# Fitting a nanobody to the helices and sheet of a monooxygenase

This site on a putative quinol monooxygenase from Undibacterium arcticum poses a problem of mixed chemistry. Greasy side chains on its helices and strands lie among glutamate, glutamine and lysine, so a binder must cover nonpolar surface while accommodating polar neighbors. Our binder is a nanobody, numbered sequentially along its chain rather than by an antibody scheme.

Target sequence: MNKFVLLVEFQVKPDDLTQFMDLVNANAHASVADEPGCLQFDVMQTLDDPCKVVLYEVYASENAFKEHMAMPHTQSFLAAGKPLVSGQKGLPMSRKAAPPIKHG

Starting nanobody: QVQLQESGGGLVQAGGSLRLSCAASGRLSGINNLGWFRQAPGKEREFVAAIITSNGKPNYADSVKGRFTISRDNAKNTVYLQMNSLKPEDTAVYYCAAFELRGYGDYEYYWGQGTQVTVSS

Predicted structure:
Amino acid sequence: MNKFVLLVEFQVKPDDLTQFMDLVNANAHASVADEPGCLQFDVMQTLDDPCKVVLYEVYASENAFKEHMAMPHTQSFLAAGKPLVSGQKGLPMSRKAAPPIKHG
Amino acid sequence: QVQLQESGGGLVQAGGSLRLSCAASGRLSGINNLGWFRQAPGKEREFVAAIITSNGKPNYADSVKGRFTISRDNAKNTVYLQMNSLKPEDTAVYYCAAFELRGYGDYEYYWGQGTQVTVSS
Repeated sequence: MNKFVLLVEFQVKPDDLTQFMDLVNANAHASVADEPGCLQFDVMQTLDDPCKVVLYEVYASENAFKEHMAMPHTQSFLAAGKPLVSGQKGLPMSRKAAPPIKHG
Repeated sequence: QVQLQESGGGLVQAGGSLRLSCAASGRLSGINNLGWFRQAPGKEREFVAAIITSNGKPNYADSVKGRFTISRDNAKNTVYLQMNSLKPEDTAVYYCAAFELRGYGDYEYYWGQGTQVTVSS
């Protein structure tokens, strides 16, 4: 049973970074809390460019991802976030291995 | 490539009802959601409600659940927003919105011109 994984990269306009991070963090929390099919949603910034924000998203299926795109929290994030970024791209993937996570 | 025309806004007393309509035309293939956002003065545009075009499932913002109902006439490509038990905080310009999902990480919104809803106390 392969999970549907999406890596999403945003290039955020520097003056809008705080606002974008507030929006994307709220979307990440709501996605995991409200969607049974959203298994993981990590928000990351690259160390050398804090305006490059990367999402690591894991869904139970591609259908679960399509449902995520229609959720109110997702629609709020996408609509408000679009003018805050200068670029965006996504990379869909199939997860082949997931060893147990060590607790830190 | 998608045109949206709203109608049905106006002035209403608190507790009253209004019904908004949005006629959609143009290239509608690829539209994942059709629905409504609103924007009050000095605030950001916020999601209200939408219907998934493939299965008709509605989604609502928490602030309107139980008071607003979205529906669609597929034959006319028209969505309706029935707004009941209106409150002064519902005062806003209401925008019809079509969400096009073009691929993973690629999307577009199409917006109507907006219709004013004013709820007096």

Every structure and effect described here comes from computed predictions, not from measurement. Each candidate adds mutations to the working design, the best nanobody so far, and is compared with it.

## CDR3 and the nearby CDR1

The first candidate changes tyrosine 107 to aspartate. This CDR3 tyrosine lies against target Leu78, Lys82 and Gln88, with a backbone hydrogen bond to Lys82. Predicted affinity drops sharply. The nanobody cannot be placed reliably, so we have no new contacts to read. A short, charged side chain probably cannot replace the ring's nonpolar cover, even with a lysine nearby.

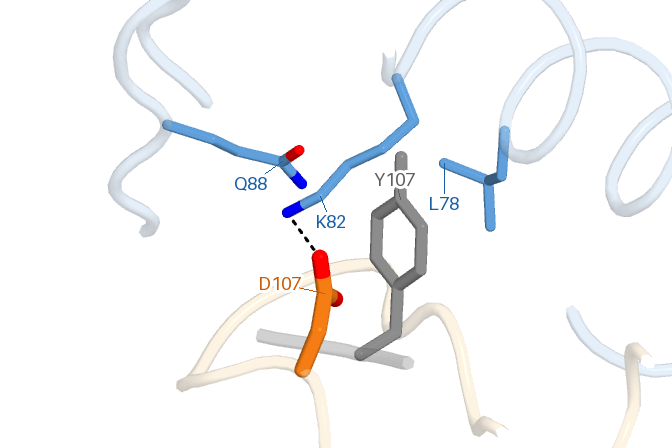
Tyrosine 107 to aspartate beside target Leu78, Lys82 and Gln88, with the old side chain gray, the new one orange and target residues blue. Each close-up shows one of several predicted models, with close polar atoms joined by dashes; the description keeps to bonds found in a majority of the models.

Next come phenylalanine 99 to serine and tyrosine 104 to histidine. Phe99 touches target Met69, Gln75 and Leu78. Tyr104 sits among target Phe4, Leu6, Phe65 and Pro92 and hydrogen-bonds to Glu62. Computed affinity worsens. Ser99 only grazes Gln75, while His104 keeps the Glu62 bond and adds a backbone bond to target Gly90, but loses Leu6. Either loss of nonpolar contact could be responsible.

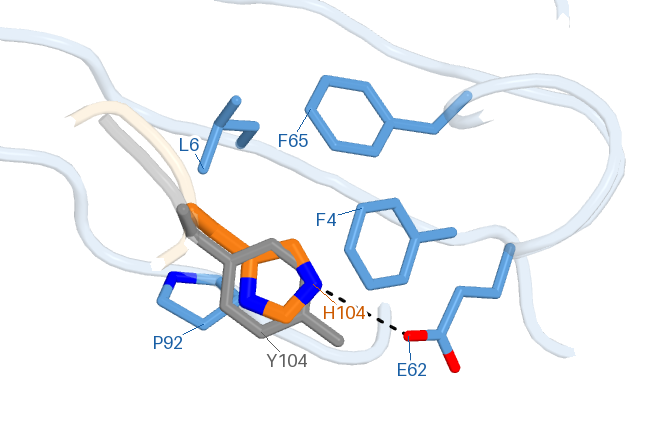
Tyrosine 104 to histidine among target Phe4, Leu6, Glu62, Phe65 and Pro92.

Tyrosine 104 to leucine, in that same pocket, is paired with tyrosine 109 to lysine. Tyr109 rests along target Gln75, Leu78 and Ala79, hydrogen-bonding to Gln75's side chain and backbone. The predicted effect on binding is strongly unfavorable. Leu104 reaches only Pro92, and Lys109 retains just a hydrogen bond to Gln75. Removing both rings seems to loosen the wider interface, since binder Phe37, Asn59 and Tyr107 also lose contacts.

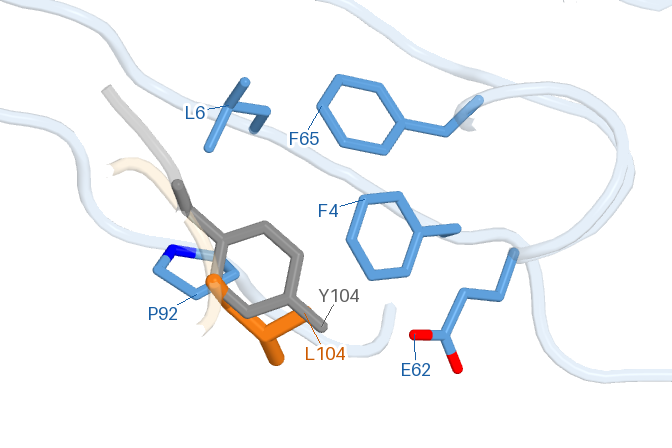
Tyrosine 104 to leucine among target Phe4, Leu6, Glu62, Phe65 and Pro92.

In CDR1, glycine 30 to serine alters a residue with no lasting target contact. The modeled complex is essentially unaffected. Serine makes no consistent contact either, which likely explains the indifference, and Gly30 stays.

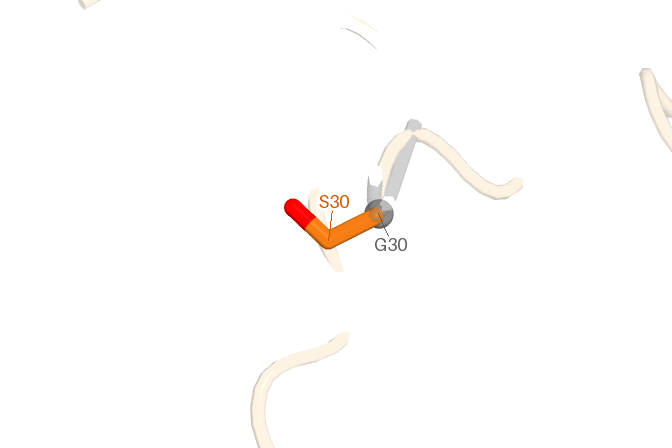
Glycine 30 to serine, with no target residue near enough to draw.

Tyrosine 104 to leucine now accompanies tyrosine 107 to arginine, replacing the ring beside target Phe65 and the ring against Leu78 and Lys82. The pair appears highly unfavorable to predicted binding. No dependable arrangement of the complex emerges. Arginine might be repelled by Lys82, but we cannot separate that from losing the rings.

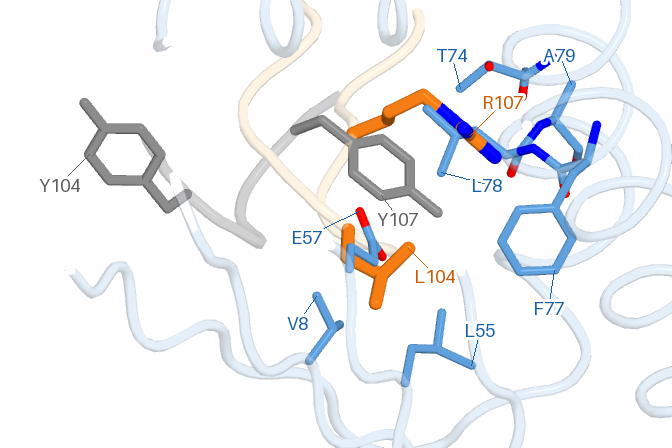
Tyrosine 104 to leucine and tyrosine 107 to arginine, overlaid on the working design's pose, with target Val8, Leu55, Glu57, Thr74, Phe77, Leu78 and Ala79.

## The face of the target's sheet

Glycine 105 to alanine adds a methyl group where the binder's backbone hydrogen-bonds to target Gln88. This variant is predicted to engage the target more strongly than the working design. Ala105 touches target Lys89, and it may also steady the loop, because alanine permits fewer backbone conformations than glycine. This candidate becomes the working design.

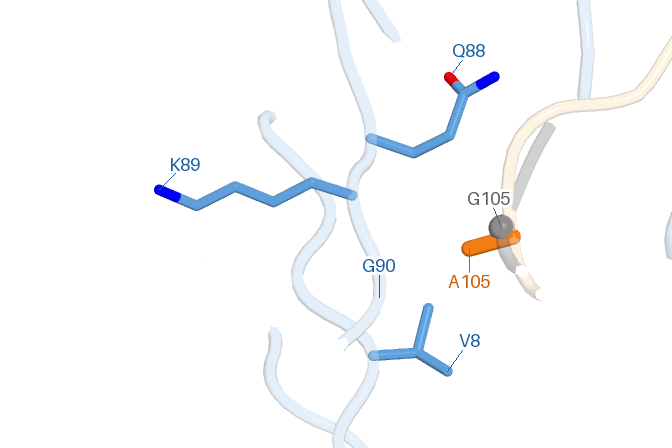
Glycine 105 to alanine near target Val8, Gln88, Lys89 and Gly90.

Alanine 105 to tyrosine then replaces that methyl beside target Lys89 with a large ring. Predicted affinity is flat. Tyr105 reaches target Leu6, Val8, Phe10, Phe65, Met69 and Leu78 and hydrogen-bonds to Glu57 and His68. These contacts do not explain the lack of gain, a reminder that touching more need not help. Ala105 stays.

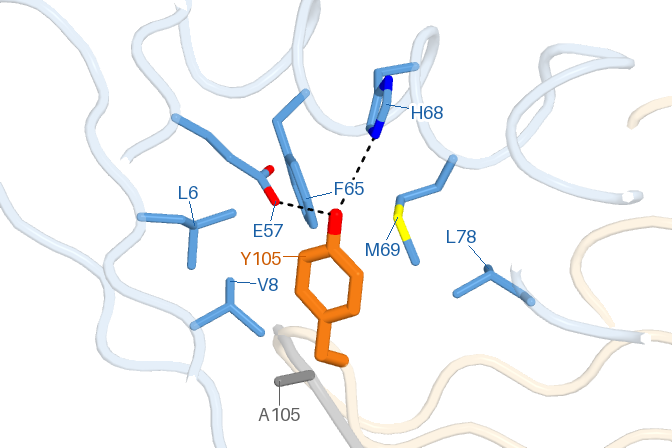
Alanine 105 to tyrosine among target Leu6, Val8, Glu57, Phe65, His68, Met69 and Leu78.

## The helical surface and its neighboring pocket

The next candidate combines asparagine 33 to arginine with phenylalanine 99 to asparagine. In the working design, Asn33 touches target Ala70 and hydrogen-bonds to the Met69 backbone, while Phe99 covers Met69, Gln75 and Leu78. Computed affinity worsens greatly. Arg33 spreads over Met69, Ala70 and Gln75, but Asn99 hardly reaches Gln75, and binder Ile52 loses Ala70. Both substitutions plausibly suit this largely nonpolar patch poorly.

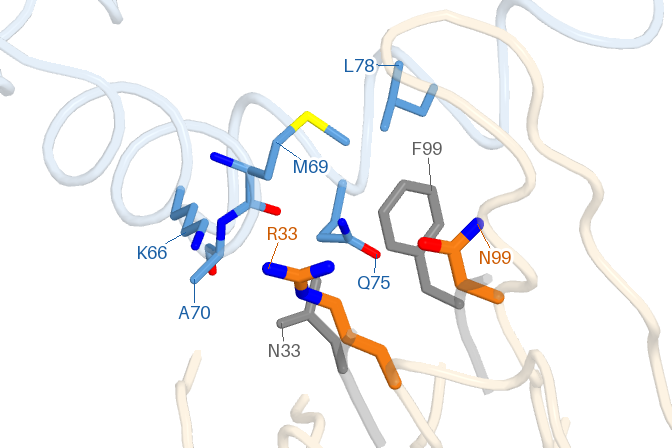
Asparagine 33 to arginine and phenylalanine 99 to asparagine near target Lys66, Met69, Ala70, Gln75 and Leu78.

Tyrosine 104 to glutamine and tyrosine 109 to glutamine replace the ring bonded to target Glu62 and the ring along Gln75, Leu78 and Ala79. The prediction for binding is strongly unfavorable. Gln104 keeps the nonpolar neighbors but loses Glu62, and Gln109 only brushes Gln75. Binder Tyr107 also loses hydrogen bonds. Flexible amides seem poor substitutes for this pair of flat rings.

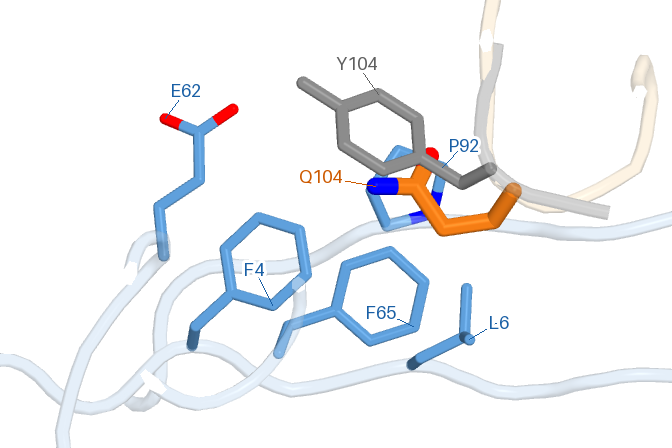
Tyrosine 104 to glutamine among target Phe4, Leu6, Glu62, Phe65 and Pro92.

Phenylalanine 99 to glutamine arrives with alanine 105 to leucine, changing the contacts with target Met69, Gln75 and Leu78 and with Lys89, respectively. The modeled complex is greatly destabilized. Gln99 touches Met69 and bonds to its backbone but leaves Gln75 and Leu78, while Leu105 meets target Leu6, Val8 and Gly90. Since position 105 tolerates tyrosine, bulk alone is an unlikely cause. Losing Phe99 is a reasonable suspect, though leucine's branched shape could also matter.

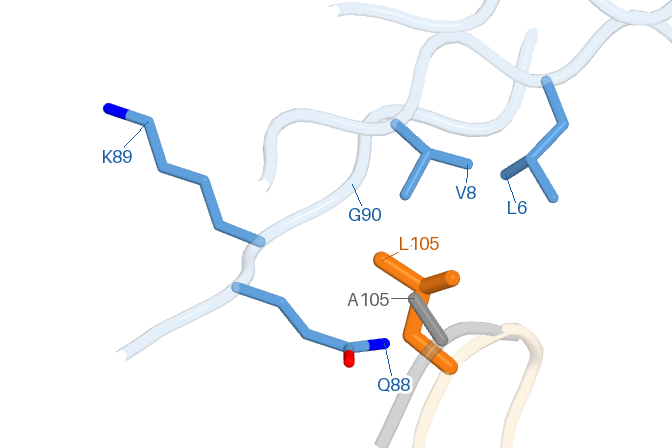
Alanine 105 to leucine near target Leu6, Val8, Gln88, Lys89 and Gly90.

Asparagine 33 to glutamate alters the residue that touches target Ala70 and bonds to the Met69 backbone. It appears very unfavorable to predicted binding. The complex has no trustworthy geometry, so any explanation is tentative. Glutamate cannot donate a hydrogen bond as asparagine does, and its charge may be costly to bury here.

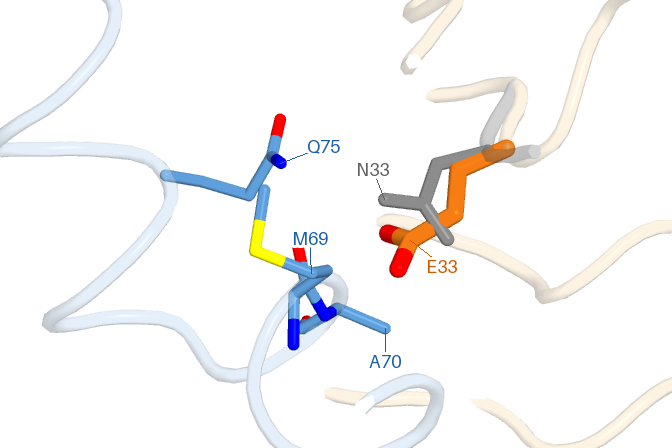
Asparagine 33 to glutamate, overlaid on the working design's pose, beside target Met69, Ala70 and Gln75.

## Charged edges and the contacts between them

Glutamate 108 to tryptophan is combined with tyrosine 109 to phenylalanine. Glu108 forms a salt bridge with target Lys82, and Tyr109's hydroxyl lies at the Gln75 end of its helical contact. The variant is predicted to engage the target about as strongly as the working design. Trp108 leans on Lys82, and Phe109 still covers Gln75, Leu78 and Ala79 without hydrogen bonds. The lost polar contacts thus look replaceable, although opposing effects could cancel. Neither mutation is kept.

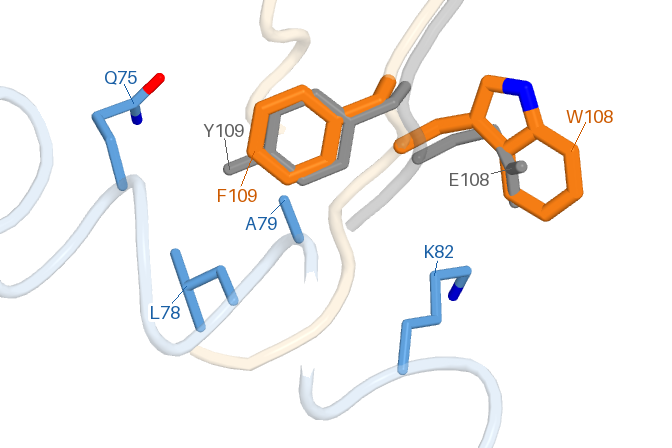
Glutamate 108 to tryptophan and tyrosine 109 to phenylalanine beside target Gln75, Leu78, Ala79 and Lys82.

In CDR2, lysine 57 to arginine changes a residue that forms a salt bridge with target Glu67 in the working design. Predicted affinity is level. Arginine makes the same bridge, so either positive group apparently serves, and Lys57 stays.

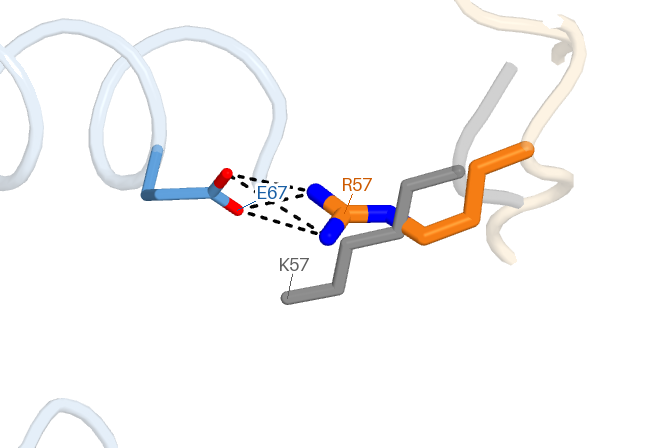
Lysine 57 to arginine beside target Glu67.

Asparagine 33 to leucine comes with tyrosine 109 to phenylalanine. The old residues hydrogen-bond to the target's Met69 backbone and to Gln75, respectively. Computed affinity improves. Leu33 nestles against Ala70 and Gln75, while Phe109 preserves the ring's contacts. Elsewhere, binder Glu44 reaches target Ala80, Phe47 gains a backbone bond to Ser76, and Tyr107 bonds to Gln88. Nonpolar cover may suit this surface better than the lost hydrogen bonds, but neither mutation is tested alone. Both enter the working design.

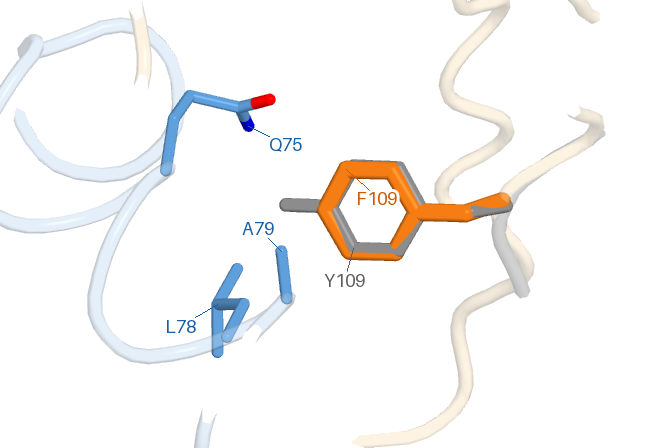
Tyrosine 109 to phenylalanine along target Gln75, Leu78 and Ala79.

Tyrosine 104 to leucine is now made by itself, in the pocket of target Phe4, Leu6, Glu62, Phe65 and Pro92. The predicted effect on binding is unfavorable. Leucine keeps Phe4, Phe65 and Pro92 but loses Leu6 and Glu62, and binder Glu108 loses its salt bridge. Greasiness alone seems insufficient here, where tyrosine supplies both reach and a hydroxyl.

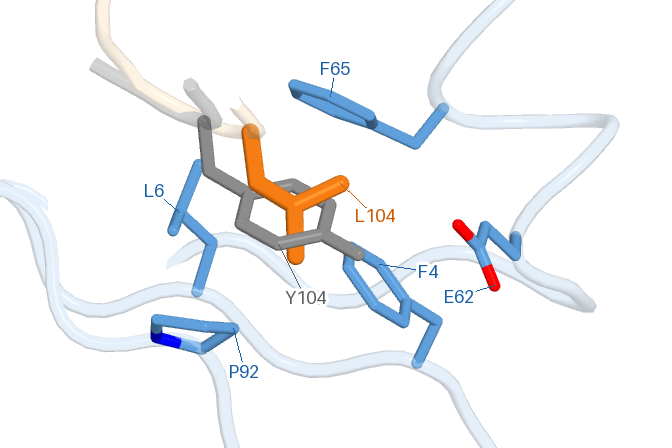
Tyrosine 104 to leucine among target Phe4, Leu6, Glu62, Phe65 and Pro92.

Phenylalanine 99 to threonine is paired with glutamate 108 to lysine. Phe99 now touches target Gln75 and Leu78, and Glu108 bridges to Lys82. The modeled complex is severely destabilized. Thr99 hydrogen-bonds to Gln75 but leaves Leu78, and Lys108 finds no stable partner. Lost ring contact and repulsion from Lys82 could both contribute.

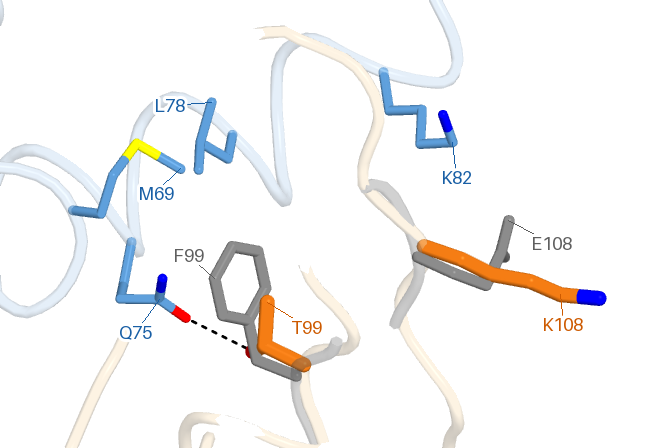
Phenylalanine 99 to threonine and glutamate 108 to lysine near target Met69, Gln75, Leu78 and Lys82.

## The whole interface

The best design carries glycine 105 to alanine, asparagine 33 to leucine and tyrosine 109 to phenylalanine. It is predicted to bind far better than the starting nanobody, with a confidently modeled interface.

Final nanobody: QVQLQESGGGLVQAGGSLRLSCAASGRLSGINLLGWFRQAPGKEREFVAAIITSNGKPNYADSVKGRFTISRDNAKNTVYLQMNSLKPEDTAVYYCAAFELRGYADYEFYWGQGTQVTVSS

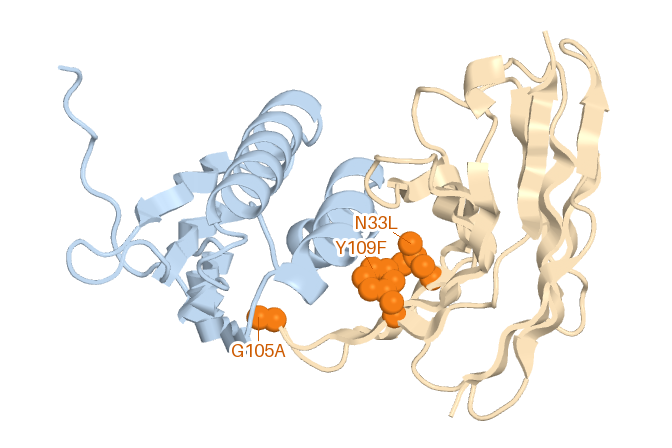
The final complex, with the target pale blue, the binder pale orange and side chains that differ from the start shown as orange spheres.

The predictions favor a binder built around aromatic CDR3 residues. Tyr104 fills the pocket at target Phe65 and bonds to Glu62, while Tyr107 covers Leu78 and Lys82. Phe99 and a ring at position 109 cover Gln75 and Leu78, though that evidence comes entirely from paired mutations. Framework Phe37, Phe47 and Trp111 extend the helical contact but are never varied.

Around these rings, the predictions favor alanine over glycine at binder position 105, where tyrosine adds nothing further, and Leu33 together with Phe109. Position 30 accepts serine, and position 57 accepts either lysine or arginine. They argue against aspartate at 107, glutamate at 33 and leucine at 104. Less directly, they also warn against charge at 33 generally, lysine at 108, and trading the central rings for polar side chains.